# Minibinder mutations at a surface of bacterial farnesyl diphosphate synthase

A lysine following two glycines in a loop of bacterial farnesyl diphosphate synthase was the most distinctive residue of this site, meeting the starting 80-residue minibinder through packing, hydrogen bonds and a salt bridge. All structures were predicted, and all binding outcomes were computed from them rather than measured.

Target sequence: MEVTAVDRITELKAEIEHALAAAVEDSPSCPPRLAEAIRYSLMAGGKRLRPTLTLLACEACGGSADDAMPAAVAVEMIHTYSLIHDDLPAMDDDDLRRGRPTNHKVFGEAMAILAGDALLTAAFEILAKNVRPGHIAAGCCADLAAAAGKCGMVGGQVADLEAETATDLDGNALESIHRRKTGALLTSAVVMGGRIANADAETLERLRVYGNSLGLAFQIADDLLDITGNADKMGKGVQKDSAHGKLTYPALYGIEASQAKAVALIEEARQAIAPLGEQGSSLDAIARFVVERDH

Starting binder: DSEAVRESLEKIDALAERFFLFEDGKGDEEIIDEAVAEIDKVEASEAYKNSEEFKETLDEFINNLKVLVFDEDLKKKLIR

Modelled complex:
């Protein structure tokens, strides 16, 4: 039986979980309730896709996963803070995430806000202190800040909130929202990995194209899975469930057009990293997994 | 039949790929239930019982699923 890409992914996930645990070990000066709130969300588990991509991108460029681990931890801290804040009553107003109470339901809204703040700032502390040499650390901080900030994830979240009341949103606008809201952070995860491996400007641009295309493809595939699962499970027409205000690619264009878009995006991603050769095989496999979901 | 075991092992691995790629909590139980059904089918096979290679491969694939799964109730379904 052939060794699979899943073997590498699971090895890296175990290392990522260890690194996340180490990054949030108690400090005597951190208030105990804040430390507990941070650990509640960061260590709640997850598939760890973004940190895995950081490590694989570094390896694809000839670096080591150990060197990229600080960036993998940092991007997961940013991801986690965004989920804590998005769940708040002022935002999505969610009581549950992954079947578990949201951070603010356990610790209160004020503590949840502060836990998100602490994770956001800790991400940059870890990059600045633990990525070497210093100009690479500065580059990674710039990558992550732009991706998470006003023209990236946060700006995309604003656009998504405004779209909930829009009456004339088209597919270009939806794509722009997804690229910023979710795609920018994923792209920075990949680019930071390459930067830590000291990849040249051409290679970093290839990784940026890979990340941008992959991020949108993941969102489309995730939306398609949601529609397919609901239809099979409930035995109802999916149009009624989509009318609950969820703006998705399949809701605008239908299932077939969405599948074709995901395939095209994955081909673009794979072509962007093809010059990396064998070292890029794990990144190539992840891209193929998005569209090769047949049994 | 050895080929039937290989097909089921490939399905288990593909289900792990699917589990990894999609948003946490959506469809996870269905994916794990399907994987458990394939695991049960492999373990019942005479080709599996007579092959150390198949036993090692299945053990590896079950361990991969256990590492990927974060929900303790879903992990319990993978205990053999």
């Amino acid at each position: 039986m052939e060794v699979t890409a899943v073997d590498r992914i699971t090895e890296l996930k175990a290392e990522i979980e260890h690194a996340l645990a180490a990054a949030v070990e108690d400090s005597p000066s951190c208030p105990p309730r804040l430390a507990e709130a941070i650990r509640y969300s960061l260590m709640a588990g997850g598939k760890r896709l973004r940190p895995t991509l950081t490590l694989l991108a570094c390896e694809a460029c000839g670096g080591s996963a150990d060197d990229a681990m600080p960036a993998a931890v940092a991007v997961e801290m940013i991801h986690t803070y965004s989920l804590i804040h998005d769940d708040l009553p002022a935002m999505d107003d969610d009581d549950l995430r992954r079947g578990r109470p949201t951070n603010h339901k356990v610790f209160g809204e004020a503590m949840a806000i502060l836990a998100g703040d602490a994770l956001l700032t800790a991400a940059f502390e870890i990059l600045a202190k633990n990525v070497r040499p210093g100009h690479i650390a500065a580059g990674c901080c710039a990558d992550l800040a732009a991706a998470a900030g006003k023209c990236g994830m946060v700006g995309g979240q604003v656009a998504d909130l405004e779209a909930e009341t829009a009456t004339d949103l088209d597919g270009n606008a939806l794509e722009s929202i997804h690229r910023r809201k979710t795609g920018a952070l994923l792209t920075s995860a990949v680019v930071m990995g390459g930067r830590i491996a000291n990849a040249d400007a051409e290679t970093l641009e290839r990784l940026r194209v890979y990340g941008n295309s992959l991020g949108l493809a993941f969102q489309i595939a995730d939306d398609l899975l949601d529609i397919t699962g609901n239809a099979d499970k409930m035995g109802k027409g999916v149009q009624k469930d989509s009318a609950h205000g969820k703006l998705t690619y399949p809701a605008l264009y239908g299932i077939e057009a969405s599948q074709a878009k995901a395939v095209a995006l994955i081909e673009e991603a794979r072509q962007a990293i093809a010059p990396l050769g064998e070292q890029g095989s794990s990144l190539d496999a992840i891209a193929r997994f998005v569209v090769e979901r047949d049994h | 039949d050895s080929e039937a075991v290989r097909e089921s092992l490939e399905k288990i691995d593909a289900l792990a790929e699917r589990f990894f790629l999609f948003e946490d909590g959506k469809g996870d139980e269905e994916i794990i239930d399907e994987a458990v059904a394939e695991i049960d089918k492999v373990e019942a096979s005479e080709a599996y019982k007579n092959s150390e290679e198949f036993k090692e491969t299945l053990d590896e694939f079950i361990n991969n699923l256990k590492v990927l799964v974060f929900d303790e109730d879903l992990k319990k379904k993978l205990i053999r």

## The contacting loops and helix 4

The first trial mutated binder Phe22 to Leu. The ring had rested against target Ala221, Asp222 and Leu225, with its backbone hydrogen-bonded to Lys47. The variant showed unchanged predicted binding, so the start remained the running best. Leucine kept only the backbone bond and Leu225, suggesting that the other contacts were dispensable.

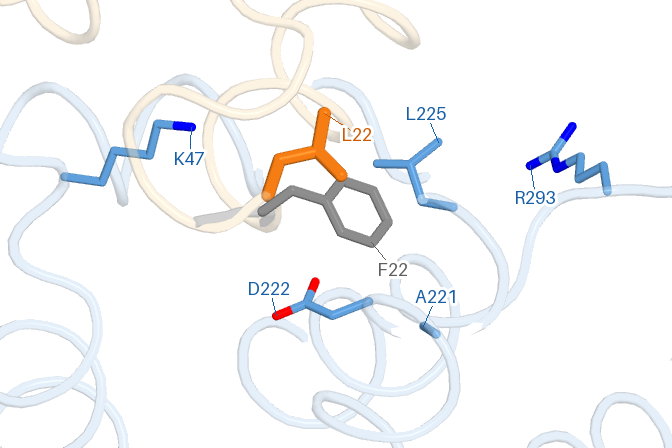
Binder Phe22 (gray) to Leu (orange), with target residues including Lys47, Asp222 and Leu225 in blue. The close-ups each come from a single predicted structure, whose polar contacts are dashed; the discussion ignores those that don't recur across predictions.

Binder Val67, which touched target Thr10 and made a backbone hydrogen bond to Lys13, was mutated to Ile. The variant was predicted to preserve affinity. Both contacts persisted, so one extra methyl group apparently fitted.

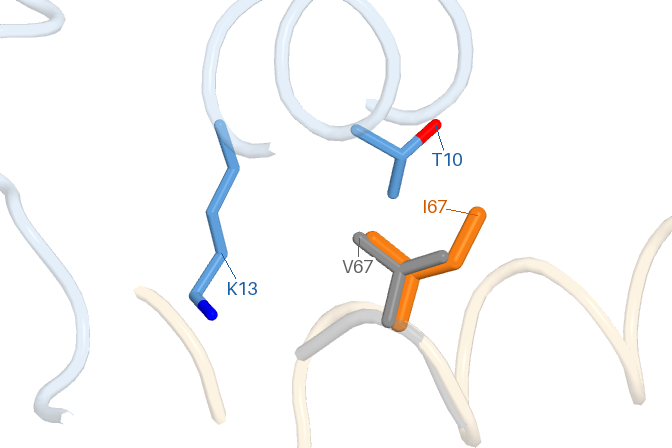
Binder Val67 to Ile, beside target Thr10 and Lys13.

Binder Lys26 to Asn replaced a residue salt-bridged to target Asp226. In the model, the binder appeared to bind just as tightly. Asparagine found no lasting partner, implying that the bridge contributed little.

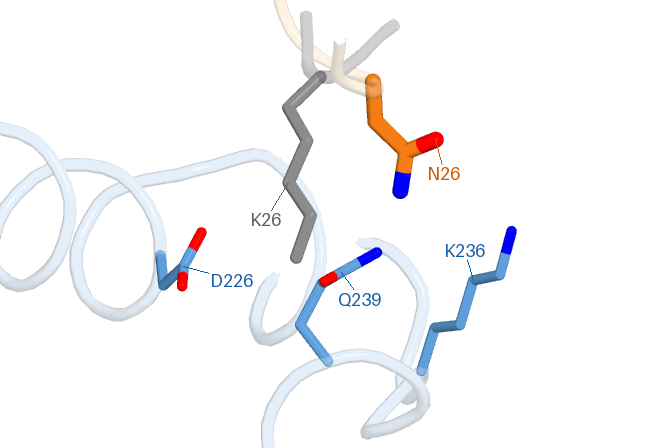
Binder Lys26 to Asn, with target Asp226, Lys236 and Gln239.

Binder Phe70, lying against target Gly45, Gly46, Lys47 and Arg98, was mutated to Tyr. The computed outcome against the running best was flat. Tyrosine kept all but the Arg98 contact, and its hydroxyl brought no evident benefit.

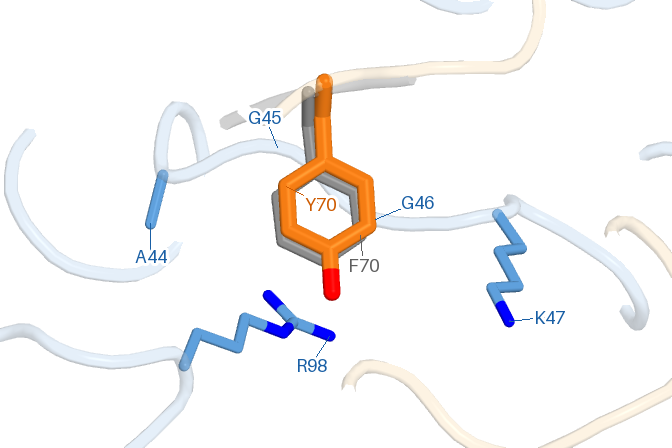
Binder Phe70 to Tyr, with target Gly45, Gly46, Lys47 and Arg98.

Binder Asp24 to Asn altered a residue that hydrogen-bonded to the target's Lys47 backbone and paired with Arg98. Compared with the running best, the variant lost predicted affinity. It could not be placed reliably on the target, so a role for the negative charge remained conjecture.

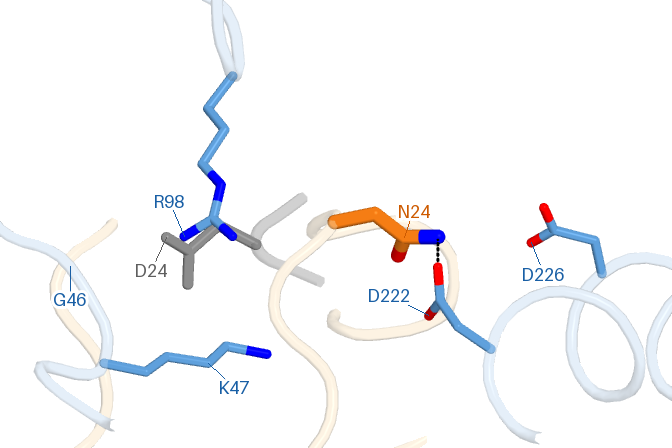
Binder Asp24 to Asn, near target Lys47, Arg98 and Asp226.

## Helical positions outside the interface

Binder Arg6, in helix 1 and without a consistent target contact, was mutated to Lys. Predicted binding was unchanged. Lysine likewise engaged nothing, which probably explained the tolerance.

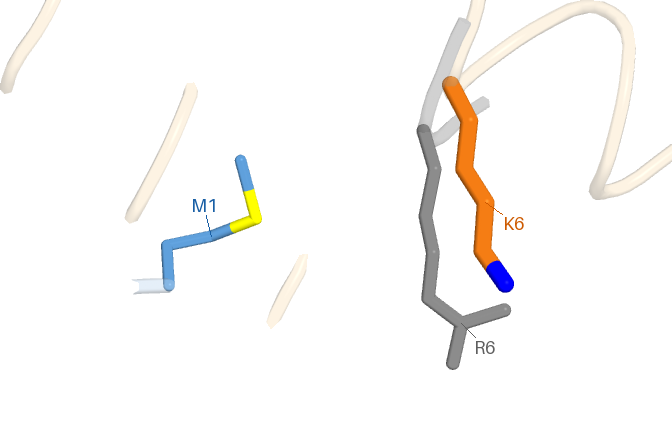
Binder Arg6 to Lys, near target Met1.

Binder Val42 to Ile changed a helix 2 position away from the target. The mutation was computed to be affinity-preserving. Isoleucine made no target contact either. Elsewhere, binder Glu23 gained a salt bridge to target Arg50 and binder Asp24 lost packing, with no apparent net effect.

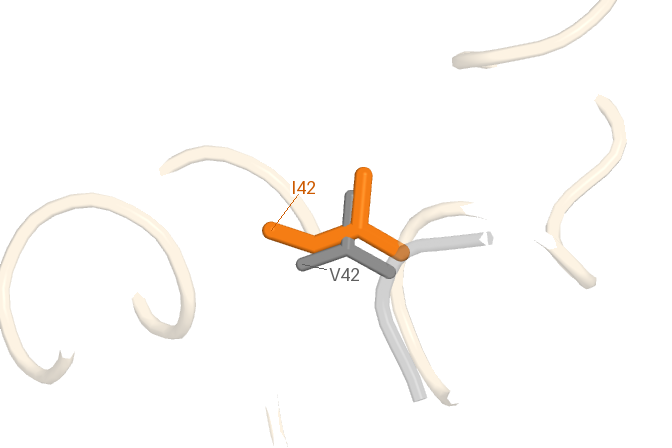
Binder Val42 to Ile, with no target residue close enough to show.

## The target's N-terminal helix and neighboring surfaces

Binder Val67, the contact for target Thr10 and Lys13, was next mutated to Tyr. The binder was predicted to bind less tightly. No dependable bound arrangement emerged, but the aromatic ring was plausibly too large for a space that accepted valine and isoleucine.

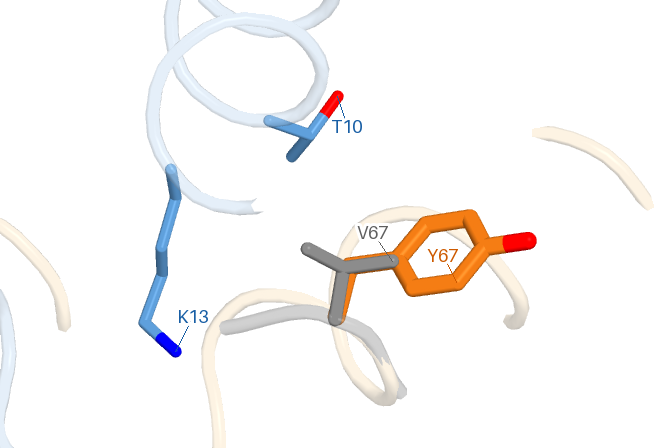
Binder Val67 to Tyr, beside target Thr10 and Lys13.

Binder Glu17 to Met replaced a helix 1 carboxylate lying against target Val6 and Phe289. The computed outcome was strongly positive, and the variant became the running best. Methionine kept both contacts and added target Ile9 and Ile286, while binder Asp13 and Ala14 also settled against this patch. A flexible nonpolar chain probably filled the hydrophobic surface without the cost of stripping water from a charge.

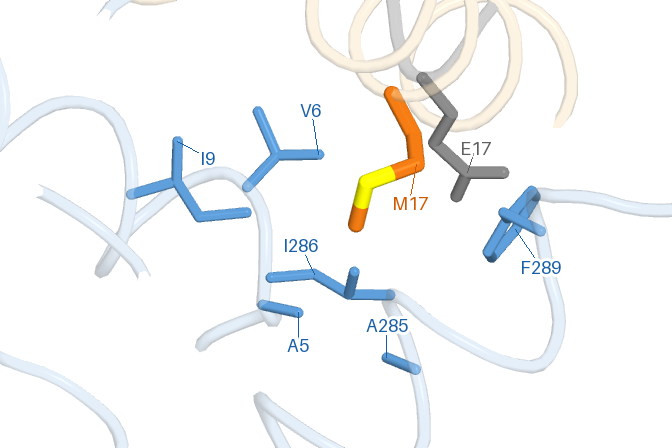
Binder Glu17 to Met, among target Val6, Ile9, Ile286 and Phe289.

Binder Phe70, which now touched only target Gly45, was mutated to Asp. The variant gained predicted affinity over the running best and replaced it. Aspartate formed a salt bridge with target Lys13 and a hydrogen bond to the Gly46 backbone, and the backbone of binder Leu68 also bonded to target Lys13. These polar links apparently outweighed both the nearby negative charge of target Glu17 and the loss of the bridge from binder Asp24 to target Arg98.

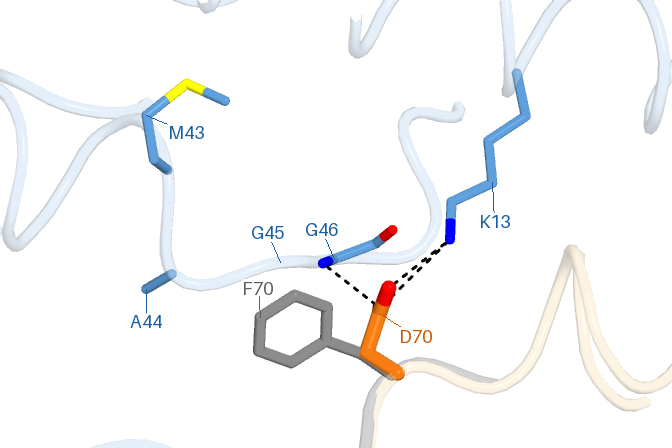
Binder Phe70 to Asp, with target Lys13, Gly45 and Gly46.

Binder Val67, still resting on target Thr10 and bonded through its backbone to Lys13, was mutated to Phe. The variant showed poorer predicted binding and was set aside. The ring touched target Thr10, Lys13 and Ala14, but binder positions 67 and 68 both lost their backbone bonds to that lysine. As with tyrosine, excess bulk was the likely cause.

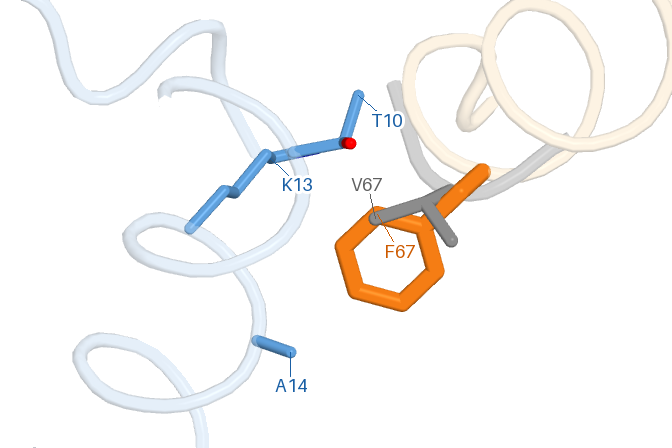
Binder Val67 to Phe, with target Thr10, Lys13 and Ala14.

Binder Ala16 to Leu enlarged a helix 1 side chain adjoining target Val6. The mutation was predicted to lower affinity and was not kept. Leucine still met Val6, but binder Asp13 lost that contact, and binder Asn64 and Leu68 each lost an interaction with target Thr10. The larger residue may have wedged the helices apart.

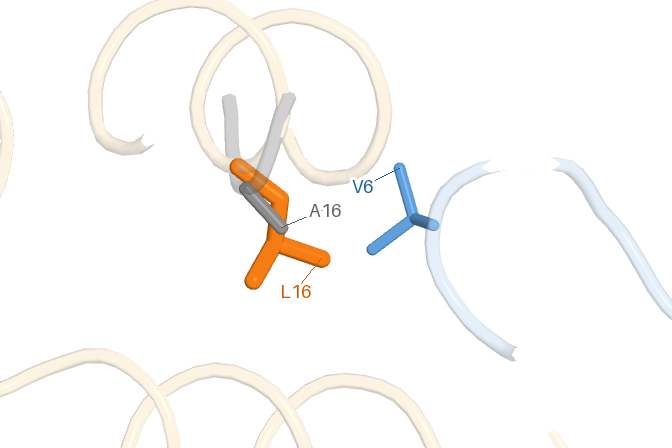
Binder Ala16 to Leu, beside target Val6.

## Helix 4 along the start of the target chain

Binder Glu60 to Arg reversed a charge close to target Asp7. In the model, the binder appeared to bind more tightly, and it became the running best. Arginine formed a salt bridge with Asp7 and hydrogen-bonded to the backbone of target Met1 and Glu2; binder Thr57 also bonded to Met1. Turning repulsion into attraction, while securing the chain end, probably accounted for the gain.

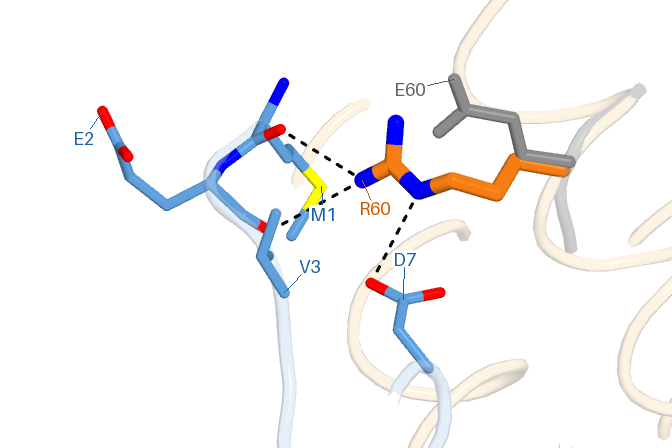
Binder Glu60 to Arg, with target Met1, Glu2, Val3 and Asp7.

Binder Asn64, which touched target Val6 and hydrogen-bonded to Asp7 and Thr10, was mutated to Phe. The computed outcome was strongly negative, leaving the running best in place. Phenylalanine reached target Val6 and Ile9 but could make neither hydrogen bond, and binder Asp13 lost its hold on target Thr4 and Val6. Nonpolar bulk seemed a poor substitute for a compact amide with two polar partners.

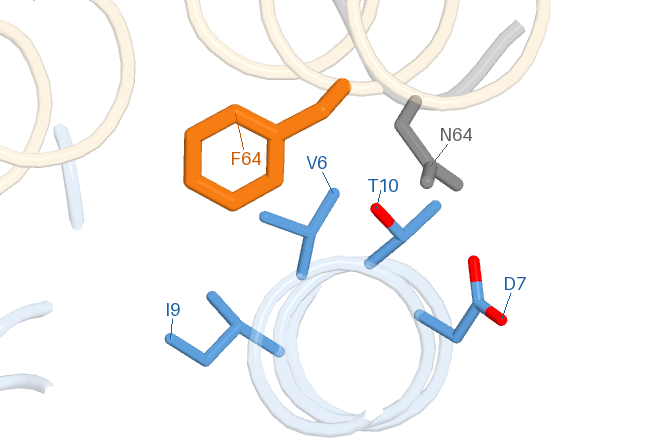
Binder Asn64 to Phe, with target Val6, Asp7, Ile9 and Thr10.

Binder Leu68 to Val shortened a residue that lay against target Thr10 and bonded through its backbone to Lys13. Relative to the running best, the variant lost predicted affinity and was dropped. Valine only grazed target Thr10, Lys13 and Lys47, suggesting that leucine's reach mattered.

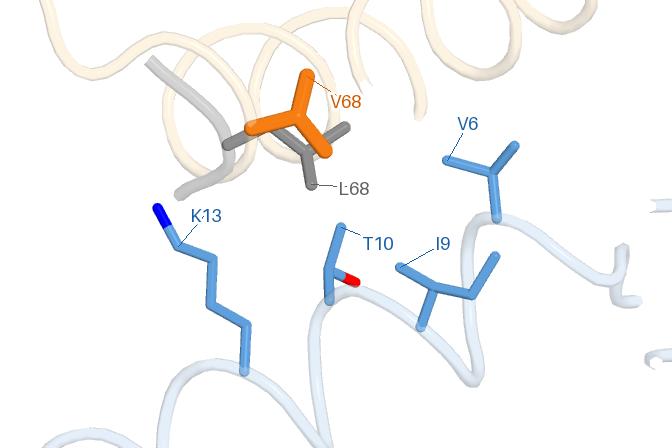
Binder Leu68 to Val, with target Val6, Ile9, Thr10 and Lys13.

Binder Glu56 to Lys reversed a helix 4 charge that had no regular partner on the target. The variant showed unchanged predicted binding and was not carried forward. Lysine also found no partner, so charge here probably mattered little.

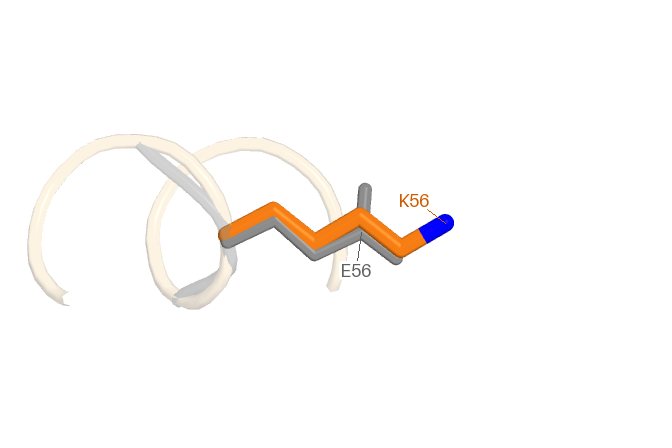
Binder Glu56 to Lys, with no target residue near enough to draw.

## The interface as a whole

The best design carried Glu17 to Met, Phe70 to Asp and Glu60 to Arg. It was predicted to bind far better than the start, with a confidently modelled interface.

Final binder: DSEAVRESLEKIDALAMRFFLFEDGKGDEEIIDEAVAEIDKVEASEAYKNSEEFKETLDRFINNLKVLVDDEDLKKKLIR

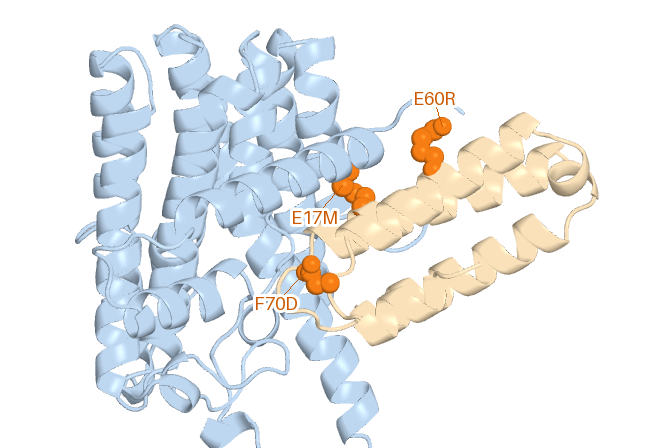
The final complex, with the target pale blue, the binder pale orange and the mutated side chains as orange spheres.

The predictions favored a hydrophobic center, with binder Met17, alongside the unvaried Phe20 and Leu21, covering target Val6, Ile9, Ile286 and Phe289. Around it they favored matched polar groups on the binder: Arg60 for target Asp7 and the N-terminal backbone, Asn64 for target Asp7 and Thr10, and Asp70 for target Lys13 and Gly46. Target Lys47 remained held by binder Asp28 and the backbones of binder Phe19 and Phe22.

Along the target's first helix, the models preferred a close fit from the binder: alanine at 16, valine or isoleucine at 67, and leucine at 68. They disfavored glutamate at 17, aromatic rings at 64 or 67, leucine's bulk at 16, the shorter valine at 68 and, in the starting design, asparagine in place of Asp24.